# Mutating an antibody Fv against a Chelatococcus DNA transformation protein

The target was a DNA transformation protein from Chelatococcus, possibly a single domain of it. The site was largely helical, with acidic side chains set among hydrophobic patches.

Target sequence: MRDADDIAELFAPFRPVGIRRMFGGLGIYAEGKMFALAVDGEVYLKTDAAFAEALGHLGSRPFAYARKDGRVVTLSYWLLPDAAYDEPDMLADLSARALSIAGARP

Starting Fv: VH: EVQLVESGPGLVQPSQSLSITCTVSGFPVKDRSIHWVRQSPGKGLEWLGVILRFDKTRYNAAFISRLSITKDNSKSQVFFKMNSLQPNDTAVYYCDRSREGSDGLDYWGQGTLVTVSA VL: DVLMTQSPLSLPVSLGDQASISCRSSQTLVSYYGGSRLEWYLQKPGQSPKLLIYKASNRAYGVPDRFSGSGSGTDFTLKISRVEAEDLGVYYCFQNLFTPPTFGGGTKLEIK

The two are predicted to dock like this:
């Protein structure tokens, strides 16, 4: 399970993060921008097309959910690679890239 | 002093389950990844799986249907369970600590021999 | 799975000789951040393997500087500049980039 204390500890190599409840999960913030989210015990990072492709090569996948009408919605958030749980420098660098993307354009 | 010690059953009958306990000391088990590796004459060294920080697990696909790794941080123990053993699962089983940054398996237990009857 | 091929299978030496052990991977081991996720282990008789080298060329704590690792991508070498009796045993290379991480078949370093 991912609670706020676990999320804060996970992201400590990157920086202190803000955590807010939202949409069936937790939003993870730095500099007032949501750069990651946590749903059902999994953490996802904000992406653009290039970052998504890079994360795909690390075994990541996009966050997706089904709407009431059965349509699947895919967000531009991709699964944090399992290797990042063990590699603080990787965690920090991927998070920094996600934050930069989150800040680039509303 | 960092130490890992495997405790297992020794002899297992075919089709039965294997349970091994890895007891660690010298570090908080919650802070490091614990890997499982086995060594057999027929297949050499094989990586089986890992339990990461925050109880995240990763398994070798060849074993994922019958392998479960869990831990108890308060007891400094990691638990390895593998179902449906066959004679070719006979091996020495190790638990190993990962260095920070996934920079190698820096401490290994002595290993525990598990023999599956033919 | 990534295949790790070691050569030679057996390497007879005299004490004081230089020894060289090769490891090749079936896929490049260069990680997302550069560098190669290749490790070397020594298993002495009756003992568990012990970490010697990580990321292809970095010596682990307490490993003497007569051990050196080199190579990148798919081809890697472990060298021992002056073999001592305590260096005898089986050497394994290990990739830790792809799941499952995989070991080579081993190279036995032994006295002529």
């Amino acid at each position: 399970m991912r609670d706020a204390d676990d999320i804060a500890e996970l992201f400590a190599p990157f920086r202190p993060v803000g955590i807010r409840r939202m949409f069936g999960g937790l939003g993870i913030y730095a500099e007032g921008k949501m750069f990651a989210l946590a749903v059902d015990g999994e953490v996802y990072l904000k992406t653009d097309a290039a970052f998504a492709e890079a994360l795909g090569h690390l075994g990541s996948r996009p966050f997706a959910y089904a709407r009431k009408d059965g349509r699947v919605v895919t967000l531009s958030y991709w699964l944090l690679p399992d290797a990042a749980y063990d590699e603080p420098d990787m965690l920090a660098d991927l998070s920094a890239r996600a934050l930069s993307i989150a800040g680039a354009r509303p | 002093e960092v130490q890992l010690v495997e405790s297992g059953p020794g002899l297992v009958q075919p089709s039965q389950s294997l349970s091994i306990t890895c007891t660690v000391s010298g570090f908080p088990v919650k802070d490091r990844s614990i890997h499982w590796v086995r060594q057999s004459p027929g297949k050499g060294l094989e990586w089986l799986g890992v339990i990461l920080r925050f109880d995240k697990t990763r398994y070798n696909a060849a074993f994922i249907s019958r392998l479960s790794i869990t831990k108890d941080n308060s007891k400094s123990q990691v638990f390895f369970k593998m179902n449906s053993l066959q004679p070719n699962d006979t091996a020495v089983y190790y638990c190993d600590r990962s260095r920070e940054g996934s920079d190698g398996l820096d401490y290994w237990g002595q290993g525990t021999l598990v023999t599956v009857s033919a | 799975d990534v295949l790790m091929t070691q050569s030679p299978l057996s390497l007879p030496v005299s004490l004081g000789d230089q020894a060289s052990i090769s490891c090749r991977s079936s896929q490049t081991l260069v990680s997302y951040y550069g560098g190669s996720r290749l490790e070397w282990y020594l298993q002495k008789p009756g003992q568990s393997p012990k970490l010697l080298i990580y990321k292809a060329s970095n010596r682990a704590y307490g490993v003497p500087d007569r051990f050196s690792g080199s190579g990148s991508g798919t081809d890697f070498t472990l060298k021992i500049s002056r073999v001592e009796a305590e260096d005898l045993g089986v050497y394994y290379c290990f990739q830790n980039l792809f799941t499952p991480p995989t070991f080579g078949g081993g190279t036995k370093l032994e006295i002529k």

Nothing was measured: all structures and effects on binding were computed predictions. Binder residues carry H: for the heavy chain or L: for the light chain, while target residues have no prefix. Numbering is sequential along each chain and follows no antibody scheme.

In the starting model, CDR-H2 lay against target Glu9, Leu10 and Tyr85, CDR-H3 ran along Asp86 to Pro88, and CDR-L1 reached Leu58, Met90 and Arg97. A script chose the mutations, and each step applied them to the baseline, meaning the best design so far.

## 1. H:p.Phe54Asn + H:p.Lys56Tyr

In CDR-H2, H:Phe54 rested against Asp6, Glu9, Leu10 and Tyr85, while H:Lys56 touched Tyr85 and formed salt bridges with Glu42 and Asp82. Introduced into the binder, the pair gave a predicted affinity that was severely compromised, and it was dropped. The variant could not be placed reliably on the target. Trading a broad ring for a small polar amide plausibly removed an anchor, though the tyrosine may have contributed.

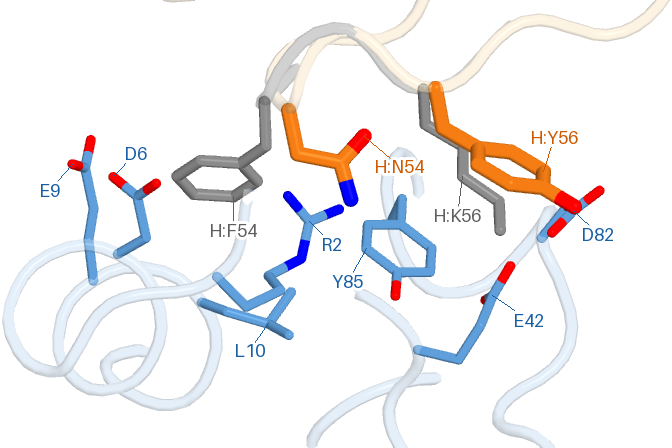
H:p.Phe54Asn + H:p.Lys56Tyr laid onto the earlier pose, with old side chains gray, new ones orange, and target residues including Leu10, Glu42 and Tyr85 blue. Throughout, dashed lines are the polar contacts of just the one model drawn; a bond that most other predictions lack is treated as absent in the text.

## 2. H:p.Gly101Ser + L:p.Tyr32Trp

H:Gly101 in CDR-H3 shared a backbone hydrogen bond with Asp86. L:Tyr32 in CDR-L1 lay against Ala54 and Leu58 and hydrogen-bonded to Arg97. These mutations, applied to the Fv, yielded a predicted binder about equivalent to the baseline, which stayed. The serine kept the backbone bond, and the tryptophan retained only Ala54. A larger ring may have made up for the lost contacts.

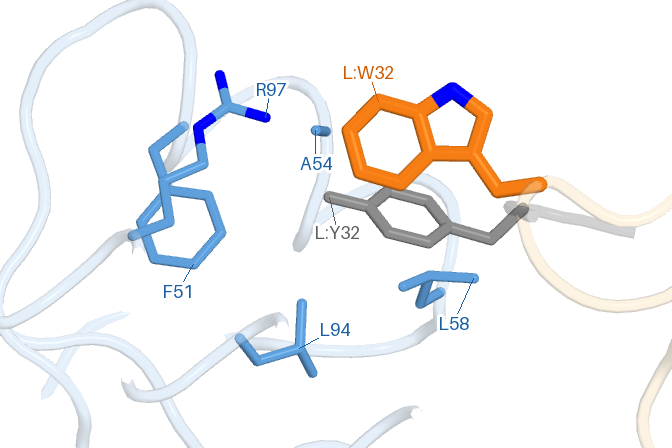
L:p.Tyr32Trp beside target Ala54, Leu58 and Arg97.

## 3. H:p.Pro28Ser + H:p.Lys56Ile

H:Pro28 in CDR-H1 had no lasting contact with the target, whereas H:Lys56 engaged Glu42, Asp82 and Tyr85. The binder bearing both mutations outperformed the baseline in the prediction and replaced it. H:Ile56 still leaned on Tyr85, and H:Arg58 took up a salt bridge with Glu42. The lysine's charge therefore seemed dispensable with an arginine nearby, although an indirect benefit from the serine could not be excluded.

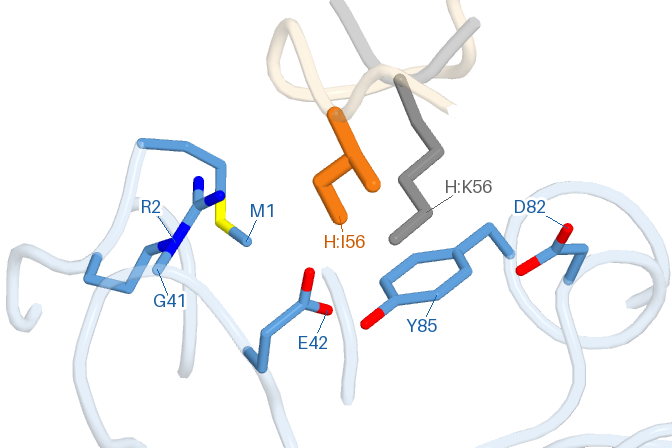
H:p.Lys56Ile with target Glu42, Asp82 and Tyr85.

## 4. H:p.Phe54Met + L:p.Leu97Pro

H:Phe54 sat among Met1, Asp6, Glu9, Leu10 and Tyr85, and L:Leu97 in CDR-L3 grazed His57 and Leu58. Should both mutations be made, the model predicted, recognition would deteriorate sharply, so neither was kept. The methionine reached only Asp6 and Leu10, and the proline made no stable contact. A flexible chain probably covered this patch less well than a flat ring, and proline may also have strained its loop.

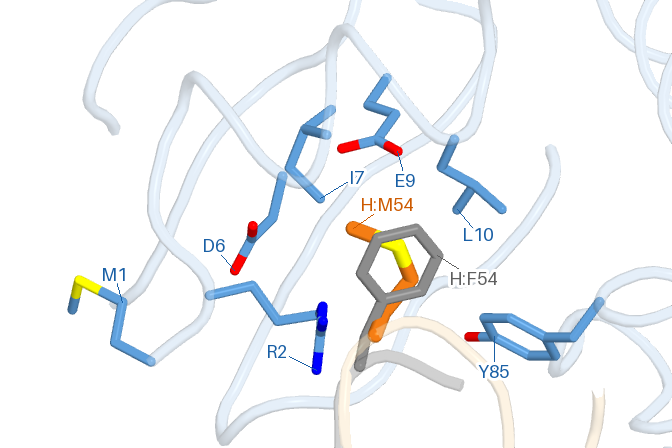
H:p.Phe54Met among target Met1, Asp6, Glu9, Leu10 and Tyr85.

## 5. H:p.Phe54Tyr + L:p.Leu97Tyr

The same positions changed again: H:Phe54 on the patch around Leu10, and L:Leu97 at the edge of His57 and Leu58. When binding was computed, the variant bound less strongly than the baseline and was set aside. H:Tyr54 kept the ring contacts and hydrogen-bonded to the Leu10 backbone. L:Tyr97 bonded to the backbones of His57 and Leu58, while L:Tyr33 lost its bond to Asp93. These changes, mostly gains, did not readily explain the decline.

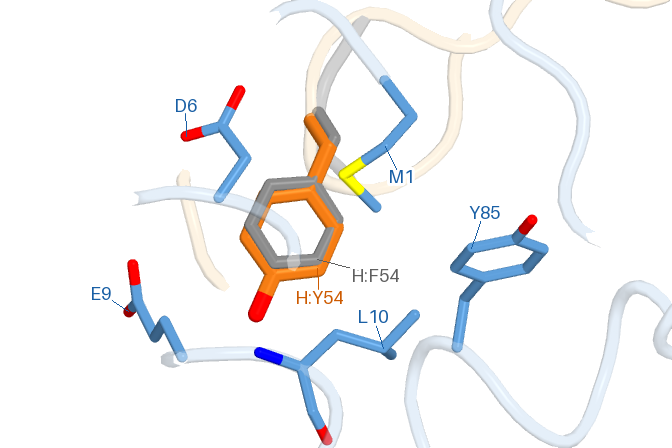
H:p.Phe54Tyr near target Glu9, Leu10 and Tyr85.

## 6. H:p.Asp31Leu + H:p.Arg58Leu

H:Asp31 in CDR-H1 had no persistent partner, while H:Arg58 in CDR-H2 formed salt bridges with Glu42 and Asp82. What the pair did, basically, was reduce predicted binding greatly, and it was discarded. No dependable pose emerged. With H:Lys56 already gone, removing the arginine probably left those acids without a countercharge, though its effect was not isolated.

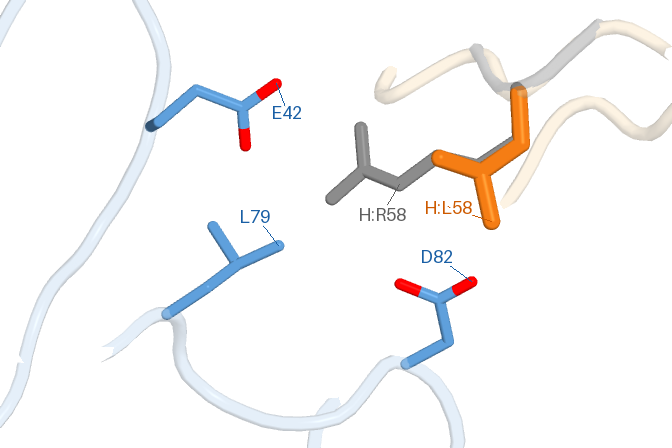
H:p.Arg58Leu laid onto the earlier pose, by target Glu42, Leu79 and Asp82.

## 7. H:p.Phe54Ile + L:p.Tyr33Phe

H:Phe54 spanned the target's N-terminal segment and Tyr85. L:Tyr33 in CDR-L1 touched Met90 and hydrogen-bonded to Asp93. Once introduced, the mutations gave a compromised modelled affinity and were not retained. The pose moved, H:Ile54 reached only Glu9 and Leu10, and H:Arg53 lost its bonds to Glu9 and Tyr85. L:Phe33 touched Asp89, Met90 and Asp93 but lacked the bonding hydroxyl. Either the missing ring or the missing hydroxyl could have loosened the fit.

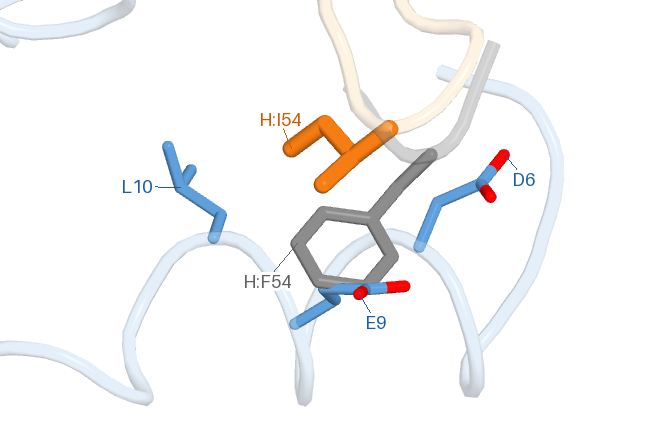
H:p.Phe54Ile near target Asp6, Glu9 and Leu10, with the old binder laid onto the new pose.

## 8. H:p.Ser33Asn + L:p.Tyr32Phe

H:Ser33 in CDR-H1 brushed Asp86. L:Tyr32 lay across Ala54, Leu58 and Leu94 and bonded to Arg97. Applied together, the mutations yielded a looser predicted binder, leaving the baseline in place. H:Asn33 hydrogen-bonded to Asp86, while L:Phe32 met Ala54, Leu58 and Arg97 without a hydrogen bond. Tryptophan had lost that bond in step 2 at no net cost, so the bulkier asparagine may have shared responsibility.

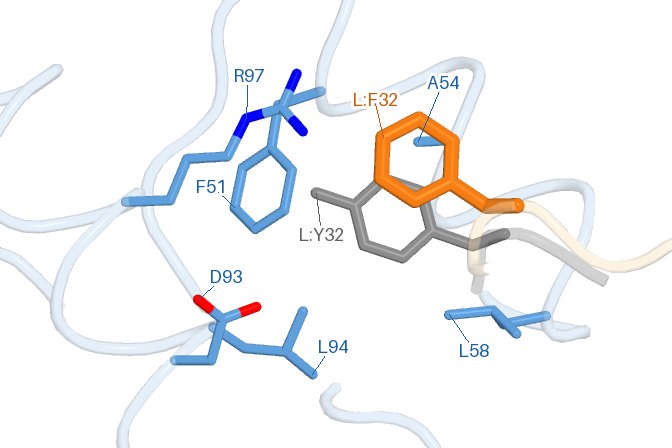
L:p.Tyr32Phe with target Ala54, Leu58, Leu94 and Arg97.

## 9. H:p.Glu100Arg + L:p.Ser31Asp

H:Glu100 in CDR-H3 only skimmed Asp86, and L:Ser31 in CDR-L1 made no regular contact. The binder bearing this pair was predicted to outperform the baseline and took its place. H:Arg100 formed salt bridges with Glu87 and Asp89, and H:Ser102 gained a backbone hydrogen bond to Glu87. Both L:Asp31 and L:Leu97 settled against Leu58. Reversing a negative charge beside an acidic stretch was the likeliest benefit, but neither mutation was tested alone.

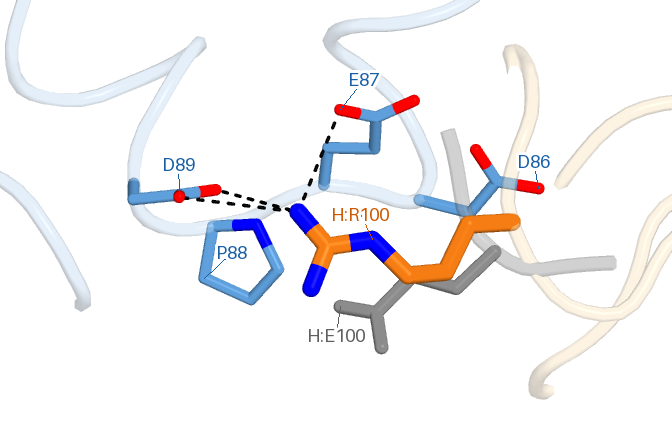
H:p.Glu100Arg alongside target Asp86, Glu87, Pro88 and Asp89.

## 10. H:p.Ser33Ala + L:p.Tyr32Asp

H:Ser33 now hydrogen-bonded to Asp86. L:Tyr32 covered Ala54 and Leu58 and bonded to Arg97 and the His57 backbone. Should these mutations be made, recognition was expected to deteriorate drastically, and they were rejected. The model found no trustworthy arrangement for the complex. Burying a short carboxylate on a hydrophobic surface would probably be costly, and alanine could not supply the serine's hydrogen bond.

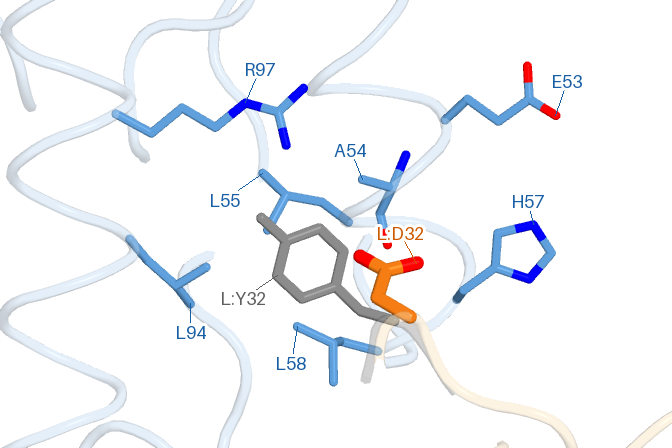
L:p.Tyr32Asp laid onto the earlier pose, near target Ala54, His57, Leu58 and Arg97.

## 11. H:p.Ser102Gly + L:p.Tyr32Asn

H:Ser102 in CDR-H3 hydrogen-bonded to Glu87, and L:Tyr32 linked Ala54, His57, Leu58 and Arg97. Assessed for target binding in the model, the variant bound less strongly than the baseline and went no further. L:Asn32 held Ala54 and His57 but missed Leu58 and Arg97. H:Gly102 scarcely reached Ala83 and Asp86, and H:Arg100 lost its Asp89 salt bridge. Less hydrophobic cover and a more flexible CDR-H3 were both plausible causes.

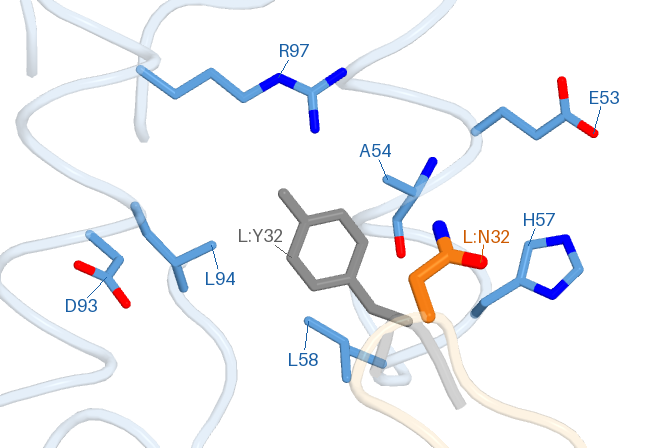
L:p.Tyr32Asn beside target Ala54, His57, Leu58 and Arg97.

## 12. H:p.Gly101Lys + L:p.Asp31Trp

H:Gly101 bonded through its backbone to Asp86, and L:Asp31 touched Leu58. What these mutations did, in essence, was reduce computed binding, so the baseline stood. L:Trp31 reached Met90 as well as Leu58. H:Lys101 lay against Glu87 without the Asp86 bond, and H:Arg100 lost its hold on Glu87. The lysine may have disturbed the loop's fit while adding no salt bridge of its own.

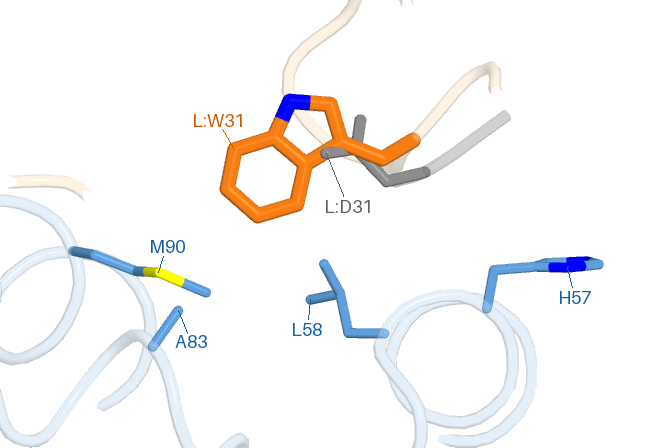
L:p.Asp31Trp with target His57, Leu58, Ala83 and Met90.

## 13. H:p.Phe54Tyr + L:p.Phe98Trp

H:Phe54 occupied its usual patch, now with a backbone hydrogen bond to Met1, and L:Phe98 in CDR-L3 lightly touched Gly56. Introduced into the binder, the pair gave a predicted affinity that was roughly conserved, and it was not adopted. H:Tyr54 added hydrogen bonds to Glu9 and the Leu10 backbone, and L:Trp98 sat more firmly on Gly56. The new bonds perhaps only repaid the cost of stripping water from the hydroxyl.

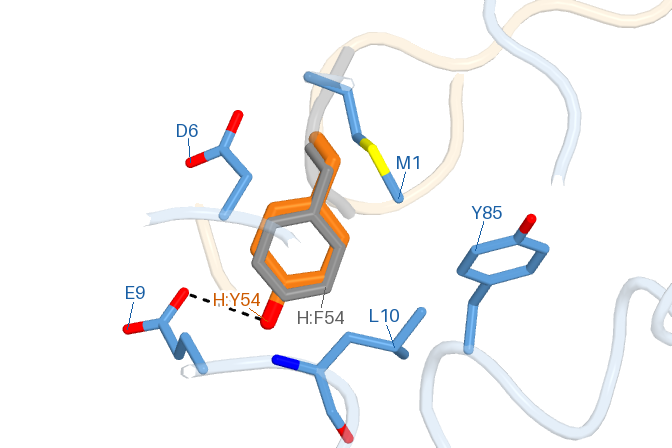
H:p.Phe54Tyr among target Met1, Asp6, Glu9, Leu10 and Tyr85.

## 14. H:p.Leu52Phe + H:p.Phe54Val

In CDR-H2, H:Leu52 rested on Asp82 and Tyr85, and H:Phe54 contacted Met1, Asp6, Glu9, Leu10 and Tyr85. The mutations, applied to this binder, yielded a looser complex in the prediction and were dropped. H:Phe52 met Tyr85 and Asp86, and H:Val54 kept only Glu9 and Leu10. H:Lys30 and H:Arg53 lost their salt bridges with Glu9. Gains elsewhere, including L:Arg37 pairing with Glu87, apparently could not offset those losses.

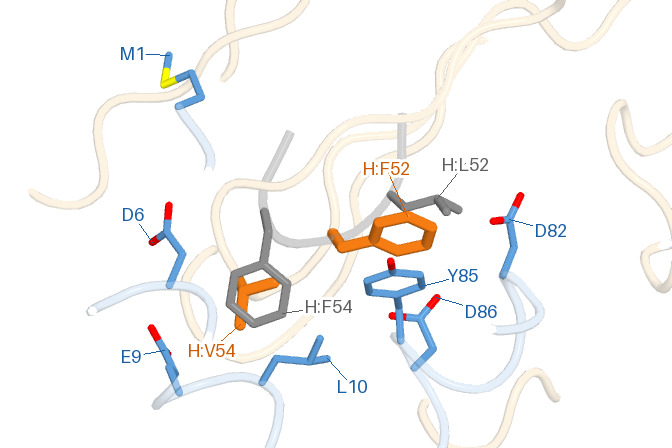
H:p.Leu52Phe + H:p.Phe54Val near target Glu9, Leu10, Asp82, Tyr85 and Asp86.

## 15. H:p.Arg99Met + L:p.Pro101His

Neither H:Arg99 in CDR-H3 nor L:Pro101 in CDR-L3 touched the target consistently. The binder bearing both mutations outperformed the baseline in predicted binding and became the new baseline. H:Met99 just grazed Asp86, and L:His101 had no stable target partner. H:Arg100 moved from Glu87 to Asp86, H:Ser102 met Ala83 and L:Tyr32 reached Phe51, while H:Ser33 lost its Asp86 bond. The gain may have come from loop reshaping, since direct contacts did not explain it.

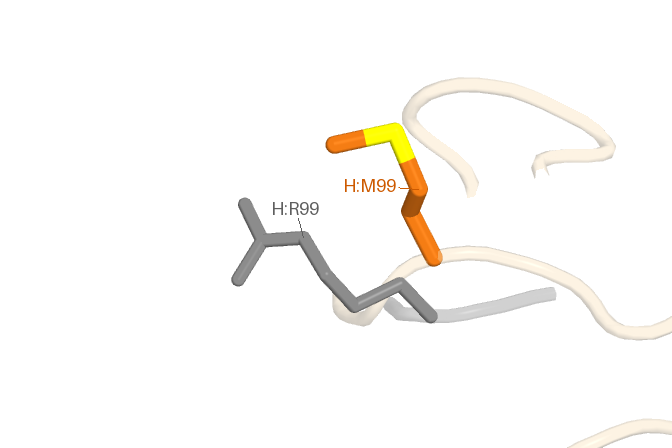
H:p.Arg99Met, with no target residue close enough to be drawn.

## 16. H:p.Arg100Asn + H:p.Ser102Leu

H:Arg100 lay against Asp86 and bonded to its backbone, and H:Ser102 touched Ala83. Should this pair be introduced, the model indicated, recognition would deteriorate, so it was left out. H:Asn100 made only glancing contact with Asp86 and Glu87. H:Leu102 covered Asp82 and Ala83, and H:Ser33 regained its Asp86 bond. Losing a long, positive side chain beside the acidic stretch probably outweighed those gains, although the leucine's role was unresolved.

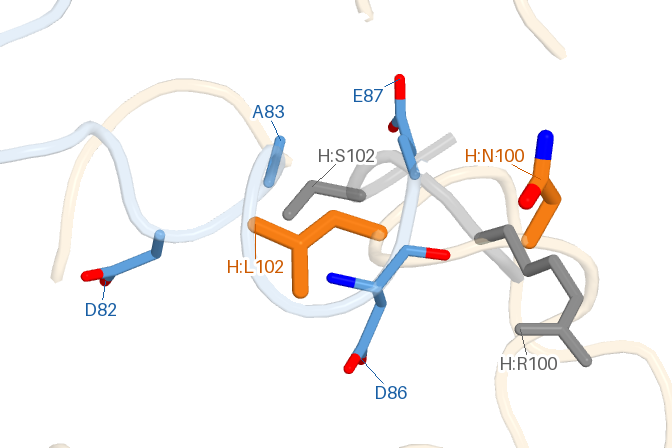
H:p.Arg100Asn + H:p.Ser102Leu by target Asp82, Ala83, Asp86 and Glu87.

## 17. H:p.Phe54Tyr + L:p.Val30Ala

H:Phe54 still joined the N-terminal patch to Tyr85, and L:Val30 in CDR-L1 brushed His57. When its binding was modelled, the variant bound about as strongly as the baseline, which was retained. H:Tyr54 again bonded to Glu9 and Leu10, and L:Ala30 stayed marginal. L:Tyr33 gained Leu58 as L:Tyr32 lost Phe51. Together with step 13, this suggested that tyrosine was tolerated at H:54 and that L:p.Leu97Tyr was the likelier liability in step 5.

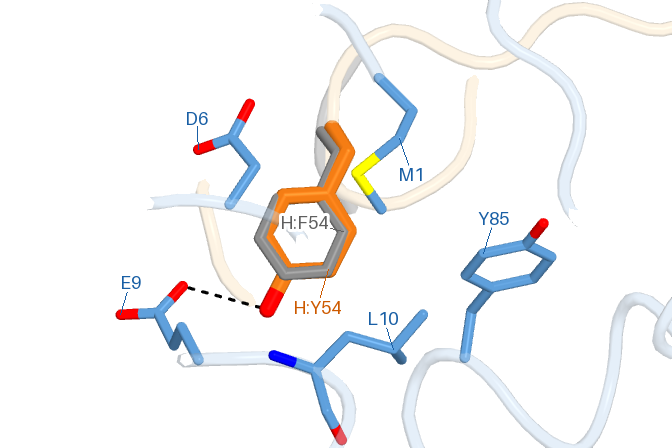
H:p.Phe54Tyr with target Met1, Glu9, Leu10 and Tyr85.

## The resulting design

The best design came from step 15 and was predicted to bind far better than the start. It carried H:p.Pro28Ser + H:p.Lys56Ile + H:p.Arg99Met + H:p.Glu100Arg + L:p.Ser31Asp + L:p.Pro101His, and its interface was modelled with confidence.

Final Fv: VH: EVQLVESGPGLVQPSQSLSITCTVSGFSVKDRSIHWVRQSPGKGLEWLGVILRFDITRYNAAFISRLSITKDNSKSQVFFKMNSLQPNDTAVYYCDRSMRGSDGLDYWGQGTLVTVSA VL: DVLMTQSPLSLPVSLGDQASISCRSSQTLVDYYGGSRLEWYLQKPGQSPKLLIYKASNRAYGVPDRFSGSGSGTDFTLKISRVEAEDLGVYYCFQNLFTPHTFGGGTKLEIK

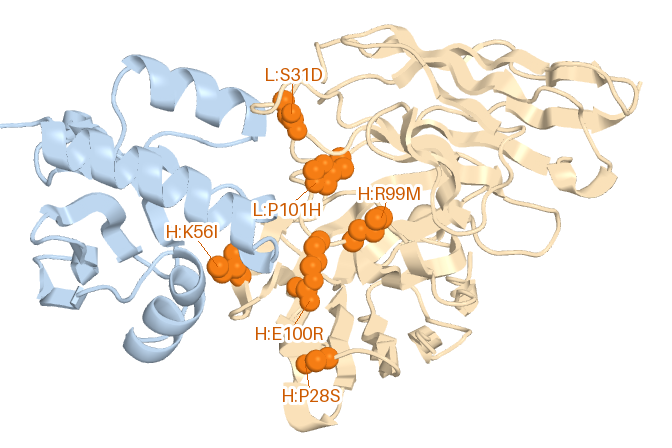
The whole final complex, with the target pale blue, the binder pale orange and side chains that differ from the start as orange spheres.

## What the target wanted from a binder

The predictions favored aromatic anchors on both chains. At H:54, phenylalanine or tyrosine covered Met1, Asp6, Glu9, Leu10 and Tyr85. At L:32, tyrosine covered Phe51, Ala54, Leu58 and Leu94 while bonding to Arg97, and tryptophan seemed tolerable. Beside it, L:Tyr33 offered a ring to Met90 and a hydroxyl to Asp93.

Around these anchors, the predictions favored positive side chains facing the target's acids: H:Lys30 and H:Arg53 at Glu9, H:Arg58 at Glu42 and Asp82, and H:Arg100 near Asp86. Aliphatic H:Leu52 and H:Ile56 suited Tyr85, and small residues, glycine or serine at H:101 and serine at H:102, suited the close approach of CDR-H3.

Designs fared worse in the model with a nonaromatic residue at H:54, a small polar or acidic one at L:32, leucine at H:58, or proline or tyrosine at L:97. Extra hydrogen bonds did not reliably improve predicted binding. Because every step paired its mutations, these preferences for individual positions remained inferences.